The target is a DUF4136 domain-containing protein from Fodinibius salinus.

Target sequence: MNKYSYTFALIISTFLITSCATTQDVSNEVRTKIFQEDYNKVFKTTVQTLSDGGYVISNADSETGLINTDYSQASEWEAFWTGDERTKVNAILSEQSGKTQIRLTVSVQKKDLLTGWQSENMTESKAQEYYEKLFSEISNNL

Starting minibinder: SKFILDDFLHREMWKLREAGFPKHPSPKQQMVIGKNFAAQFEKEFKEELRKAIEEGDEKEIEELLEVYVEANEFFAEKFEILEEMIKQ

In silico complex, binder last:
Amino acid sequence: MNKYSYTFALIISTFLITSCATTQDVSNEVRTKIFQEDYNKVFKTTVQTLSDGGYVISNADSETGLINTDYSQASEWEAFWTGDERTKVNAILSEQSGKTQIRLTVSVQKKDLLTGWQSENMTESKAQEYYEKLFSEISNNL
Amino acid sequence: SKFILDDFLHREMWKLREAGFPKHPSPKQQMVIGKNFAAQFEKEFKEELRKAIEEGDEKEIEELLEVYVEANEFFAEKFEILEEMIKQ
């Protein structure tokens, strides 16, 4: 591996790391909450809260801390006002300094008449409403 | 501007879900729902516009007026559809 190839590989690696960290830092403030309760209680409560909220749990693995849902779709009458929309929730739980951290990922898709389901770039306000609602529901059930 | 139609509609729809509104409202019931959405939108728009005028925020005023035009067109279109459904 010559000098320029090694230098090029280093620059690419640095760029990728910086991009991931920057995106996560902005998203993490809204997507992350630390709970004082123990890991097992928070994990079970999160699964129950999502299920009670109308999400179908596709995966819940307490060893990895992963919880995934299927897409939950707006009904026909709701879609008349909000458009065809579906939402999926993923959670990663971890133990942080004797507390429990949840990082959520809310995926929203709108149905475009020509191209089908497309991921939505939510406004900061809409994103905050989704995440705050979910965390509040989890908190209330703890 | 934080005040946008899509966010407003989702917030109001969420309130209806929490209140236990019928799962299959008739076109007449949807007309009532839509009229309440429009009334609440008008109220919030006026408050946001009042704040923007008071602050002298001309960019926000311009954005709010654009949202107002968008919303009026949206509601007019939805009410026209519902009126036709009610006639059938």

All structures and outcomes here come from computation, and none has been measured at the bench.

## Candidate 1

Q: What do W14E in the binder's first helix and F74I in its third do together?

A: The pair underperforms in silico and is dropped. Binder Trp14 originally rests against target Lys133, and Phe74 against target Trp81. The mutant cannot be placed reliably on the target. Losing aromatic surface may be responsible, but neither mutation is tested alone.

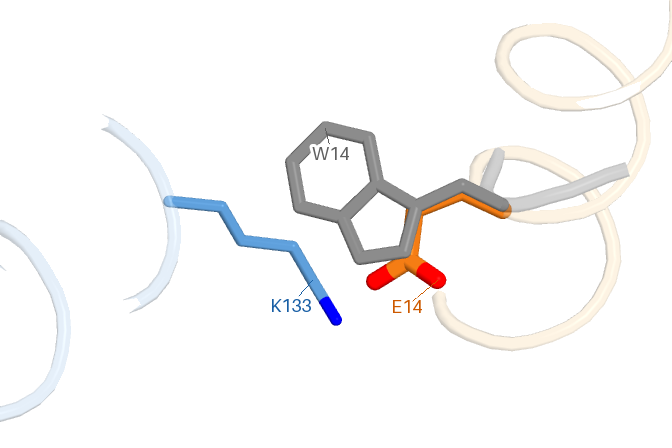
W14E near target Lys133, overlaid on the earlier pose, with the old side chain gray, the new one orange and target residues blue. The close-ups each come from a single predicted structure, whose polar contacts are dashed; the discussion ignores those that don't recur across predictions.

## Candidate 2

Q: How does F37W, in the second helix, compare with the starting design?

A: Predicted binding is about the same, so Phe37 stays. Either ring lies against target Trp81. Binder His10 adds a hydrogen bond to target Lys126 and binder Gln30 reaches target Trp77, while binder Met13 leaves target Thr82. The larger ring seems to fit without offering an advantage.

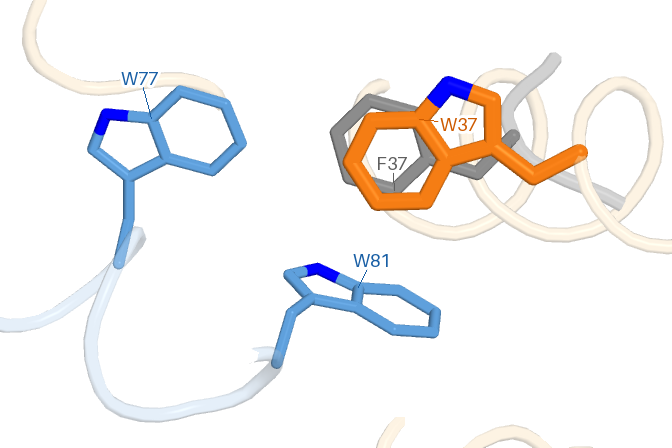
F37W with target Trp77 and Trp81.

## Candidate 3

Q: What is the effect of V67A in the third helix?

A: It is essentially neutral in silico and is not kept. Neither valine nor alanine makes lasting contact with the target, which probably explains the indifference.

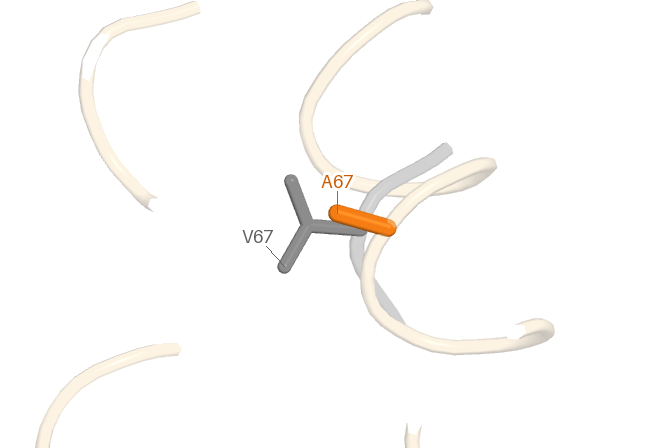
V67A, with no target residue near enough to draw.

## Candidate 4

Q: What happens with R17I in the first helix?

A: This is a better predicted binder and becomes the working design. Binder Arg17 forms a salt bridge with target Glu78, whereas isoleucine simply nestles against that residue. Binder His10 also gains a hydrogen bond to target Lys126. Exposed salt bridges often contribute little because water competes for both charges, so a compact nonpolar side chain may serve better here.

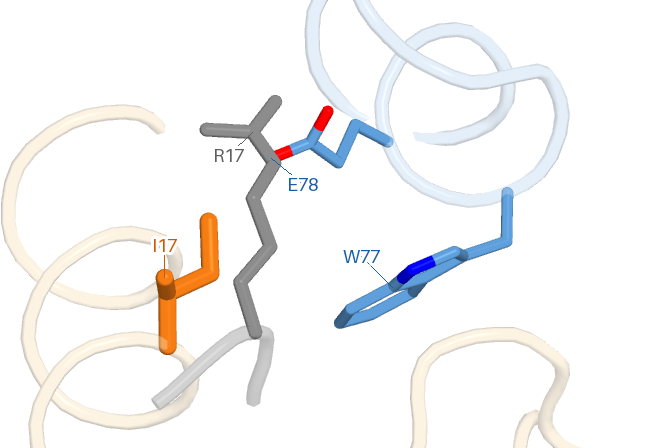
R17I with target Trp77 and Glu78.

## Candidate 5

Q: How does the working design respond to F74H in the third helix?

A: It underperforms by a wide margin in silico, so Phe74 is retained. Phenylalanine leans on target Trp81, but with histidine no dependable binding arrangement emerges. In this sequence, the more polar ring apparently cannot replace that hydrophobic contact.

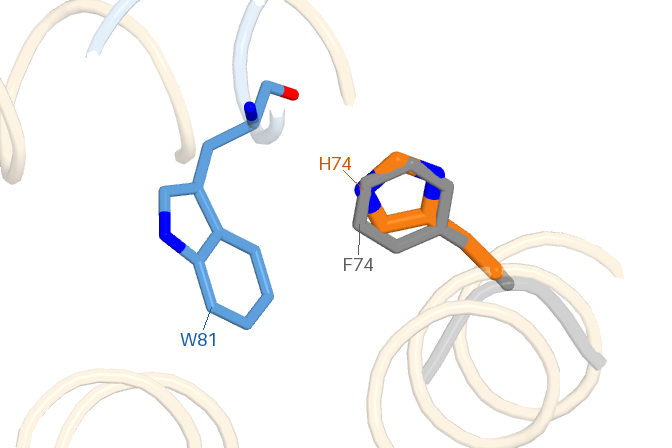
F74H beside target Trp81, overlaid on the earlier pose.

## Candidate 6

Q: What does G34V do in the second helix?

A: It is expected to hurt and is discarded. Binder Gly34 only grazes target Trp81. Valine makes fuller contact, and binder Ile33 joins in, but binder Leu82 loses its hold on the same ring. The added bulk may crowd a space that the tryptophan needs.

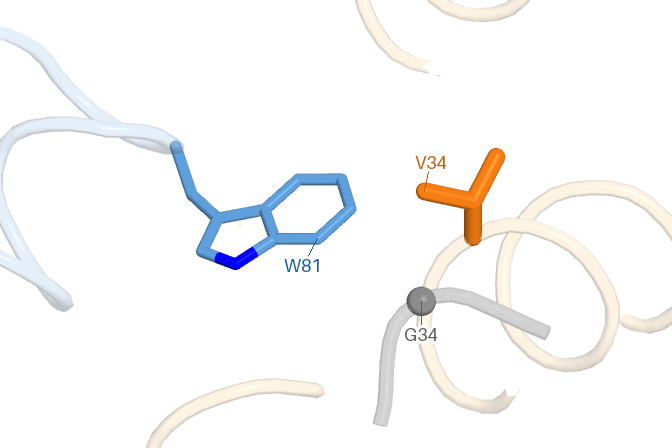
G34V with target Trp81.

## Candidate 7

Q: What if K35M, in the second helix, accompanies F74H?

A: The result is a far poorer predicted binder and is set aside. Binder Lys35 has no persistent target partner, while Phe74 touches target Trp81. The complex is again too uncertain to interpret, so methionine does not rescue the histidine.

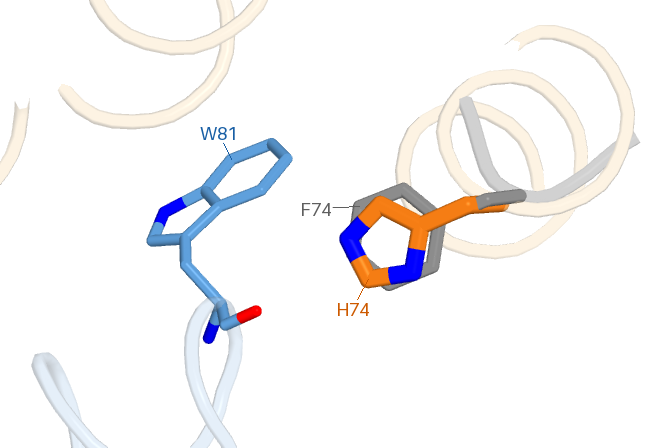
F74H near target Trp81, overlaid on the earlier pose.

## Candidate 8

Q: How does D6E in the first helix fare alongside F74T?

A: The combination underperforms in silico and is not adopted. Like the aspartate, binder Glu6 forms salt bridges with target Lys110 and Lys126 while sitting near the similarly charged Glu85 and Glu120. Binder Thr74 gives up the contact with target Trp81, and binder His10 trades target Thr82 and Glu85 for Tyr130. Either loss could matter, and the two mutations cannot be separated.

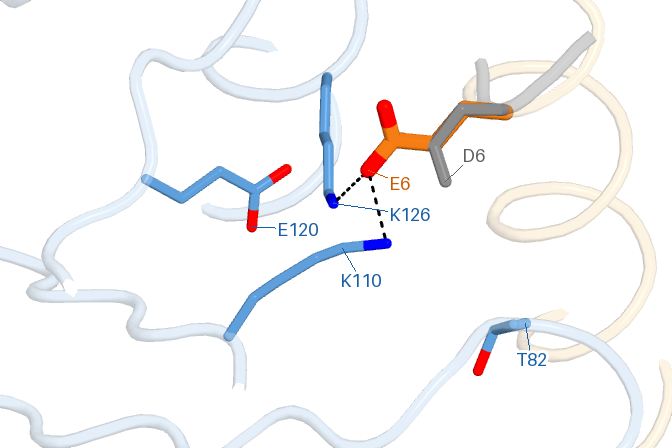
D6E with target Thr82, Lys110, Glu120 and Lys126.

## Candidate 9

Q: What follows from W14T plus P25T, in the loop after the first helix?

A: Together they are expected to hurt badly, and both are dropped. In the working design, binder Trp14 covers target Glu129, Tyr130 and Lys133, and Pro25 meets target Trp77. The mutant has no trustworthy placement. Threonine offers less surface than tryptophan and less loop rigidity than proline, so either change could contribute.

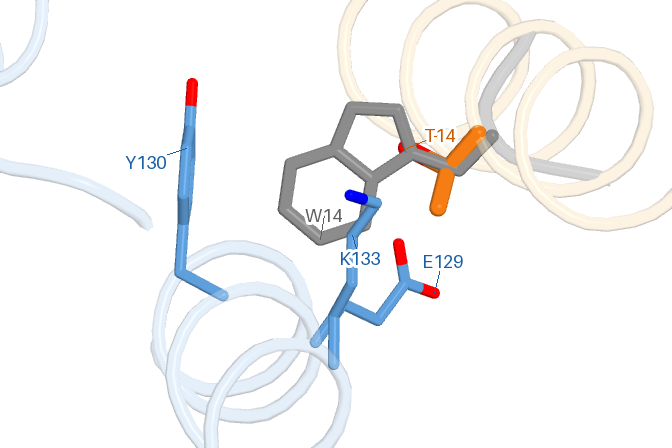
W14T with target Glu129, Tyr130 and Lys133, overlaid on the earlier pose.

## Candidate 10

Q: Where does R11Y, in the first helix, leave the design?

A: It gives a poorer predicted binder, so Arg11 remains. Both side chains lie against target Glu129, but tyrosine lacks the positive charge that complements it. Binder Glu18 also comes close to target Glu137. Less favorable electrostatics is a plausible cause.

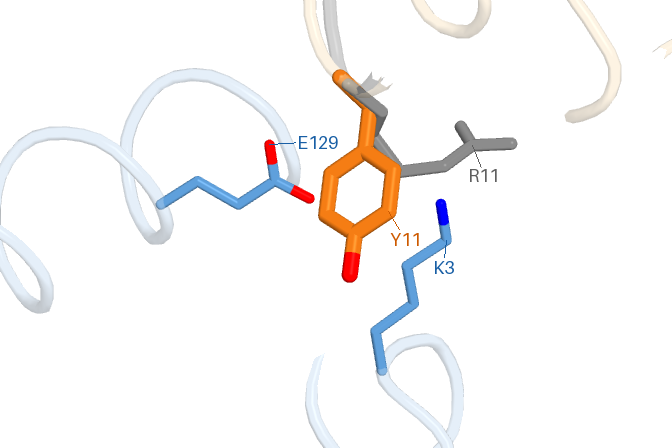
R11Y with target Lys3 and Glu129, the old binder overlaid on the new pose.

## Candidate 11

Q: What comes of combining L9S in the first helix, P25F in the loop and Q30I in the second helix?

A: The trio underperforms severely in silico and is rejected. Beforehand, binder Leu9 brushes target Trp81 and Thr82, Pro25 rests on target Trp77, and Gln30 hydrogen-bonds to target Trp81. Isoleucine's side chain cannot make that bond, but with three changes and no credible complex, the cause stays open.

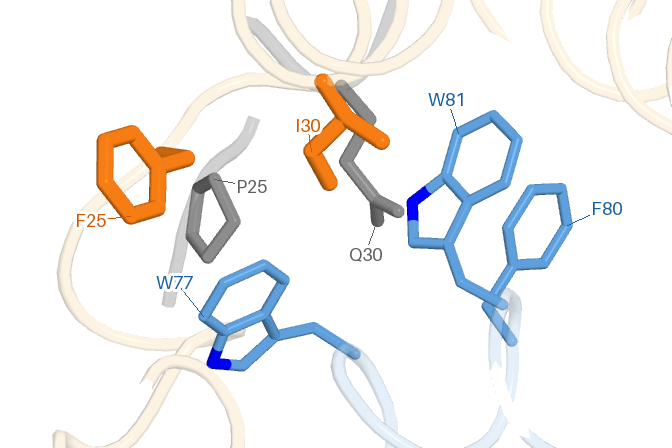
Q30I and P25F with target Trp77, Phe80 and Trp81, overlaid on the earlier pose.

## Candidate 12

Q: How do F75W and K78Y, both in the third helix, affect the design?

A: They yield a much poorer predicted binder and are not kept. Binder Phe75 touches target Trp81, while Lys78 lies along target Phe80 and Trp81 and hydrogen-bonds to the Phe80 backbone. The mutant's position is unresolved. Bulkier rings may overfill this area or sacrifice the backbone bond.

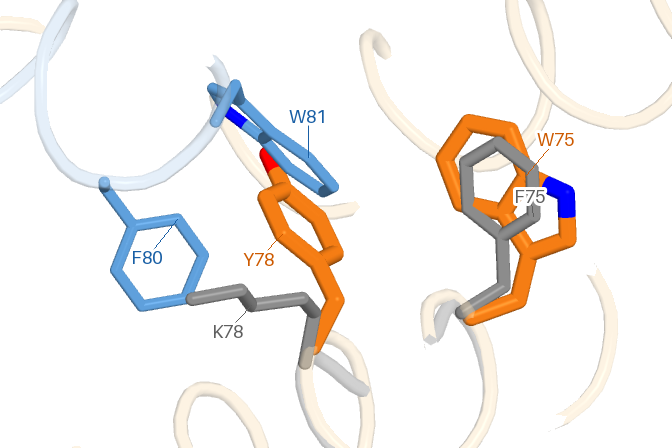
K78Y and F75W with target Phe80 and Trp81, overlaid on the earlier pose.

## Candidate 13

Q: What is the result of H10R in the first helix with Q30N?

A: A large loss in predicted binding rules this pair out. Binder His10 fits against target Thr82, Glu85 and Lys126, hydrogen-bonding to the latter two. Arginine forms a salt bridge with Glu85 and a hydrogen bond to target Tyr130, but brings positive charge near target Lys110 and Lys126. Binder Asp7 also loses its packing against target Thr123. Since binder Asn30 preserves the bond to target Trp81, repulsion at position 10 is the likelier, though unproven, explanation.

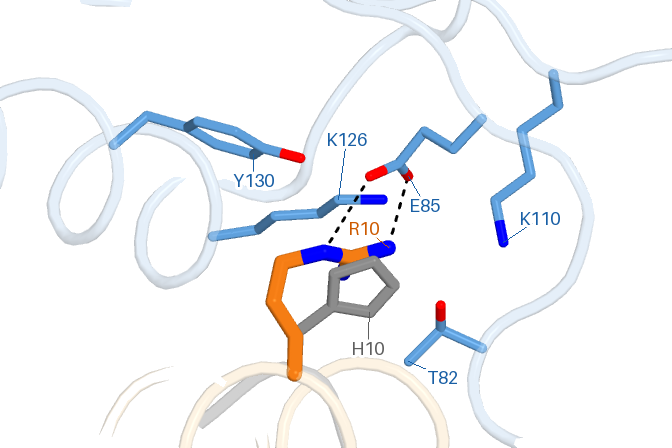
H10R with target Thr82, Glu85, Lys110, Lys126 and Tyr130.

## Candidate 14

Q: What happens when V32A in the second helix and Y68R in the third join F74H?

A: This candidate outperforms the working design in silico, and all three mutations carry forward. Binder His74 now hydrogen-bonds to the backbone of target Trp81, replacing phenylalanine's nonpolar contact. Binder Ile17 reaches target Trp77, while binder His10 loses its bond to target Lys126.

Binder positions 32 and 68 have no stable target contact before or after. Because F74H alone does so poorly, one or both companions presumably help it indirectly, although the contacts do not show how.

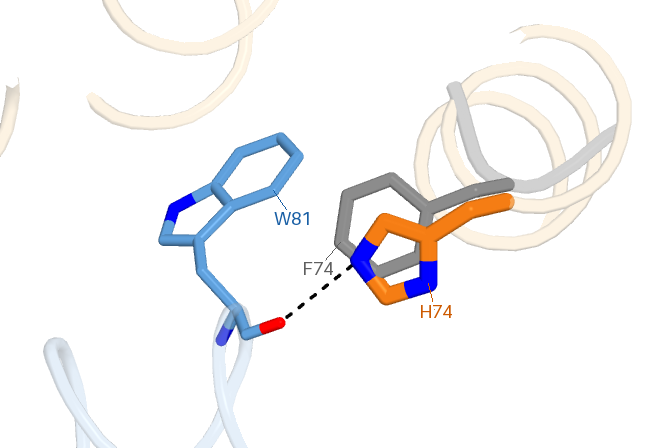
F74H with target Trp81.

## Candidate 15

Q: What do W14F and E18A do in the first helix?

A: They are expected to help, and both enter the working design. Binder Phe14 keeps tryptophan's contacts with target Glu129 and Tyr130 and adds Lys133. Binder Glu18 only skims Lys133, and alanine has no regular partner. Binder His10 gains target Tyr130, while binder Met13 leaves target Thr82 and binder Ile17 leaves target Trp77 and Glu78. A better-fitting ring or removal of an acid near target Glu137 could explain the gain, but neither is isolated.

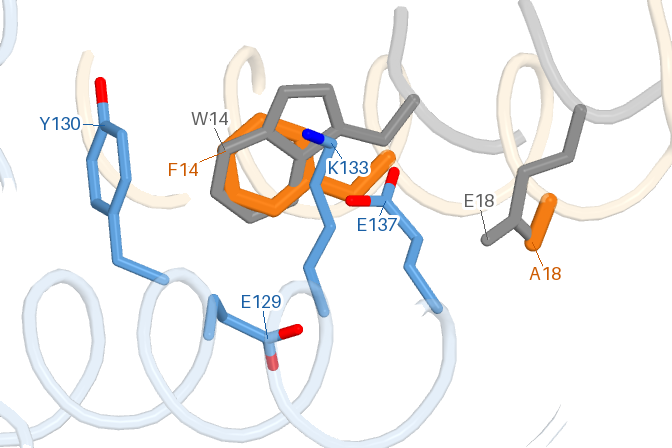
W14F and E18A with target Glu129, Tyr130, Lys133 and Glu137.

## Candidate 16

Q: How does F37W behave in this updated sequence?

A: Predicted binding hardly moves, and Phe37 is kept. Both rings meet target Trp81 and no other contact changes, suggesting that phenylalanine already supplies enough surface.

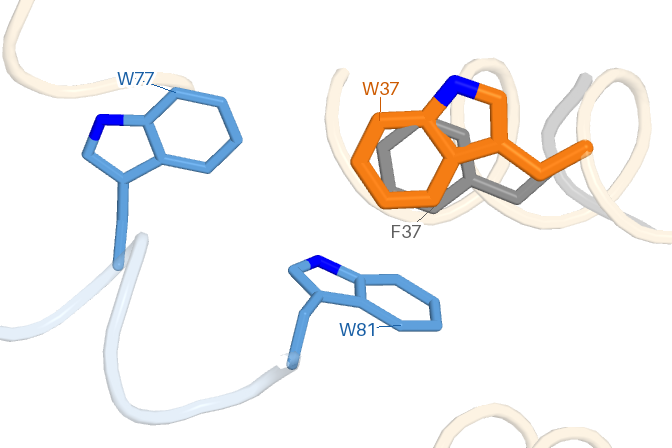
F37W with target Trp77 and Trp81.

## Candidate 17

Q: What is the outcome of Q30A with I33V in the second helix?

A: The pair is expected to hurt greatly and is discarded. Binder Gln30 and Ile33 both touch target Trp77, and Gln30 hydrogen-bonds to target Trp81. With the shorter side chains, no convincing complex forms. Weaker support for these tryptophans is a reasonable explanation, though each mutation's share is unknown.

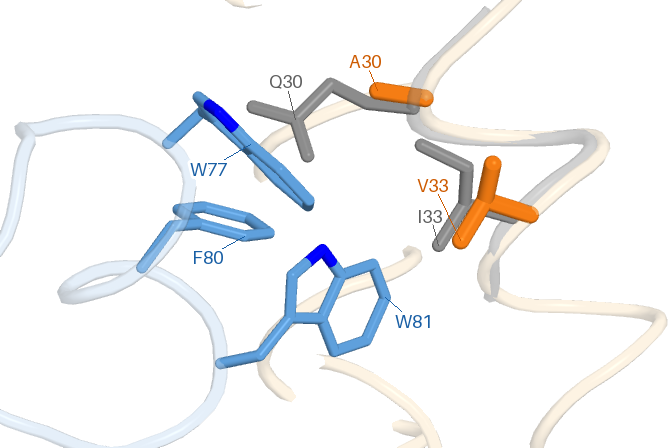
Q30A and I33V with target Trp77, Phe80 and Trp81, overlaid on the earlier pose.

## The final design

Candidate 15 is the best overall, carrying W14F, R17I, E18A, V32A, Y68R and F74H. It is a far better predicted binder than the start, with a confidently modelled interface.

Final sequence: SKFILDDFLHREMFKLIAAGFPKHPSPKQQMAIGKNFAAQFEKEFKEELRKAIEEGDEKEIEELLEVRVEANEHFAEKFEILEEMIKQ

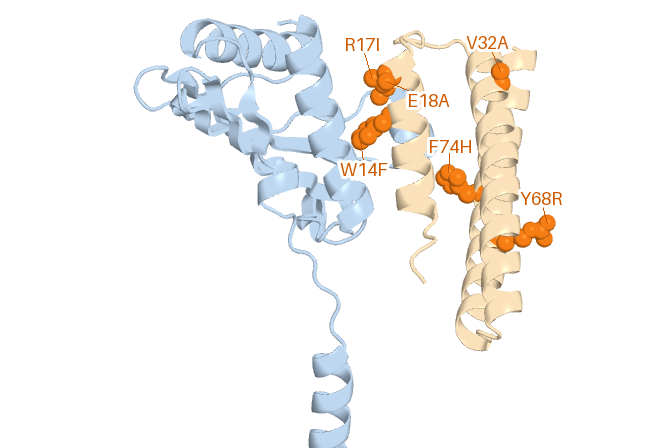
The final complex, with the target pale blue, the binder pale orange and side chains that differ from the start as orange spheres.

## What the predictions favor

The predictions favor a snug, largely nonpolar surface around target Trp77, Phe80 and Trp81. Binder Met13, Leu16, Pro25 and Ile33 meet Trp77, while Phe37, Phe75, Ile81 and Leu82 cover the other two rings. Polar groups complete the fit: binder Gln30 hydrogen-bonds to Trp81, and Lys78 and His74 to the target backbone. His74 is favored only in the company of Ala32 and Arg68. Without them, phenylalanine is preferred.

Along the binder's first helix, the favored pattern is an acid at 6 facing target Lys110 and Lys126, Asp7 bonding to target Thr123, histidine at 10, arginine at 11 and an aromatic ring at 14 against target Glu129, Tyr130 and Lys133. Isoleucine is preferred to arginine at 17, and alanine suits 18 alongside Phe14.

The results argue against valine at binder position 34 and tyrosine at 11, and show no benefit from enlarging 37. More tentatively, since these changes come in combinations, they discourage arginine at 10, small or acidic residues at 14, replacing Pro25, trimming 30 and 33, and bulkier rings at 75 and 78.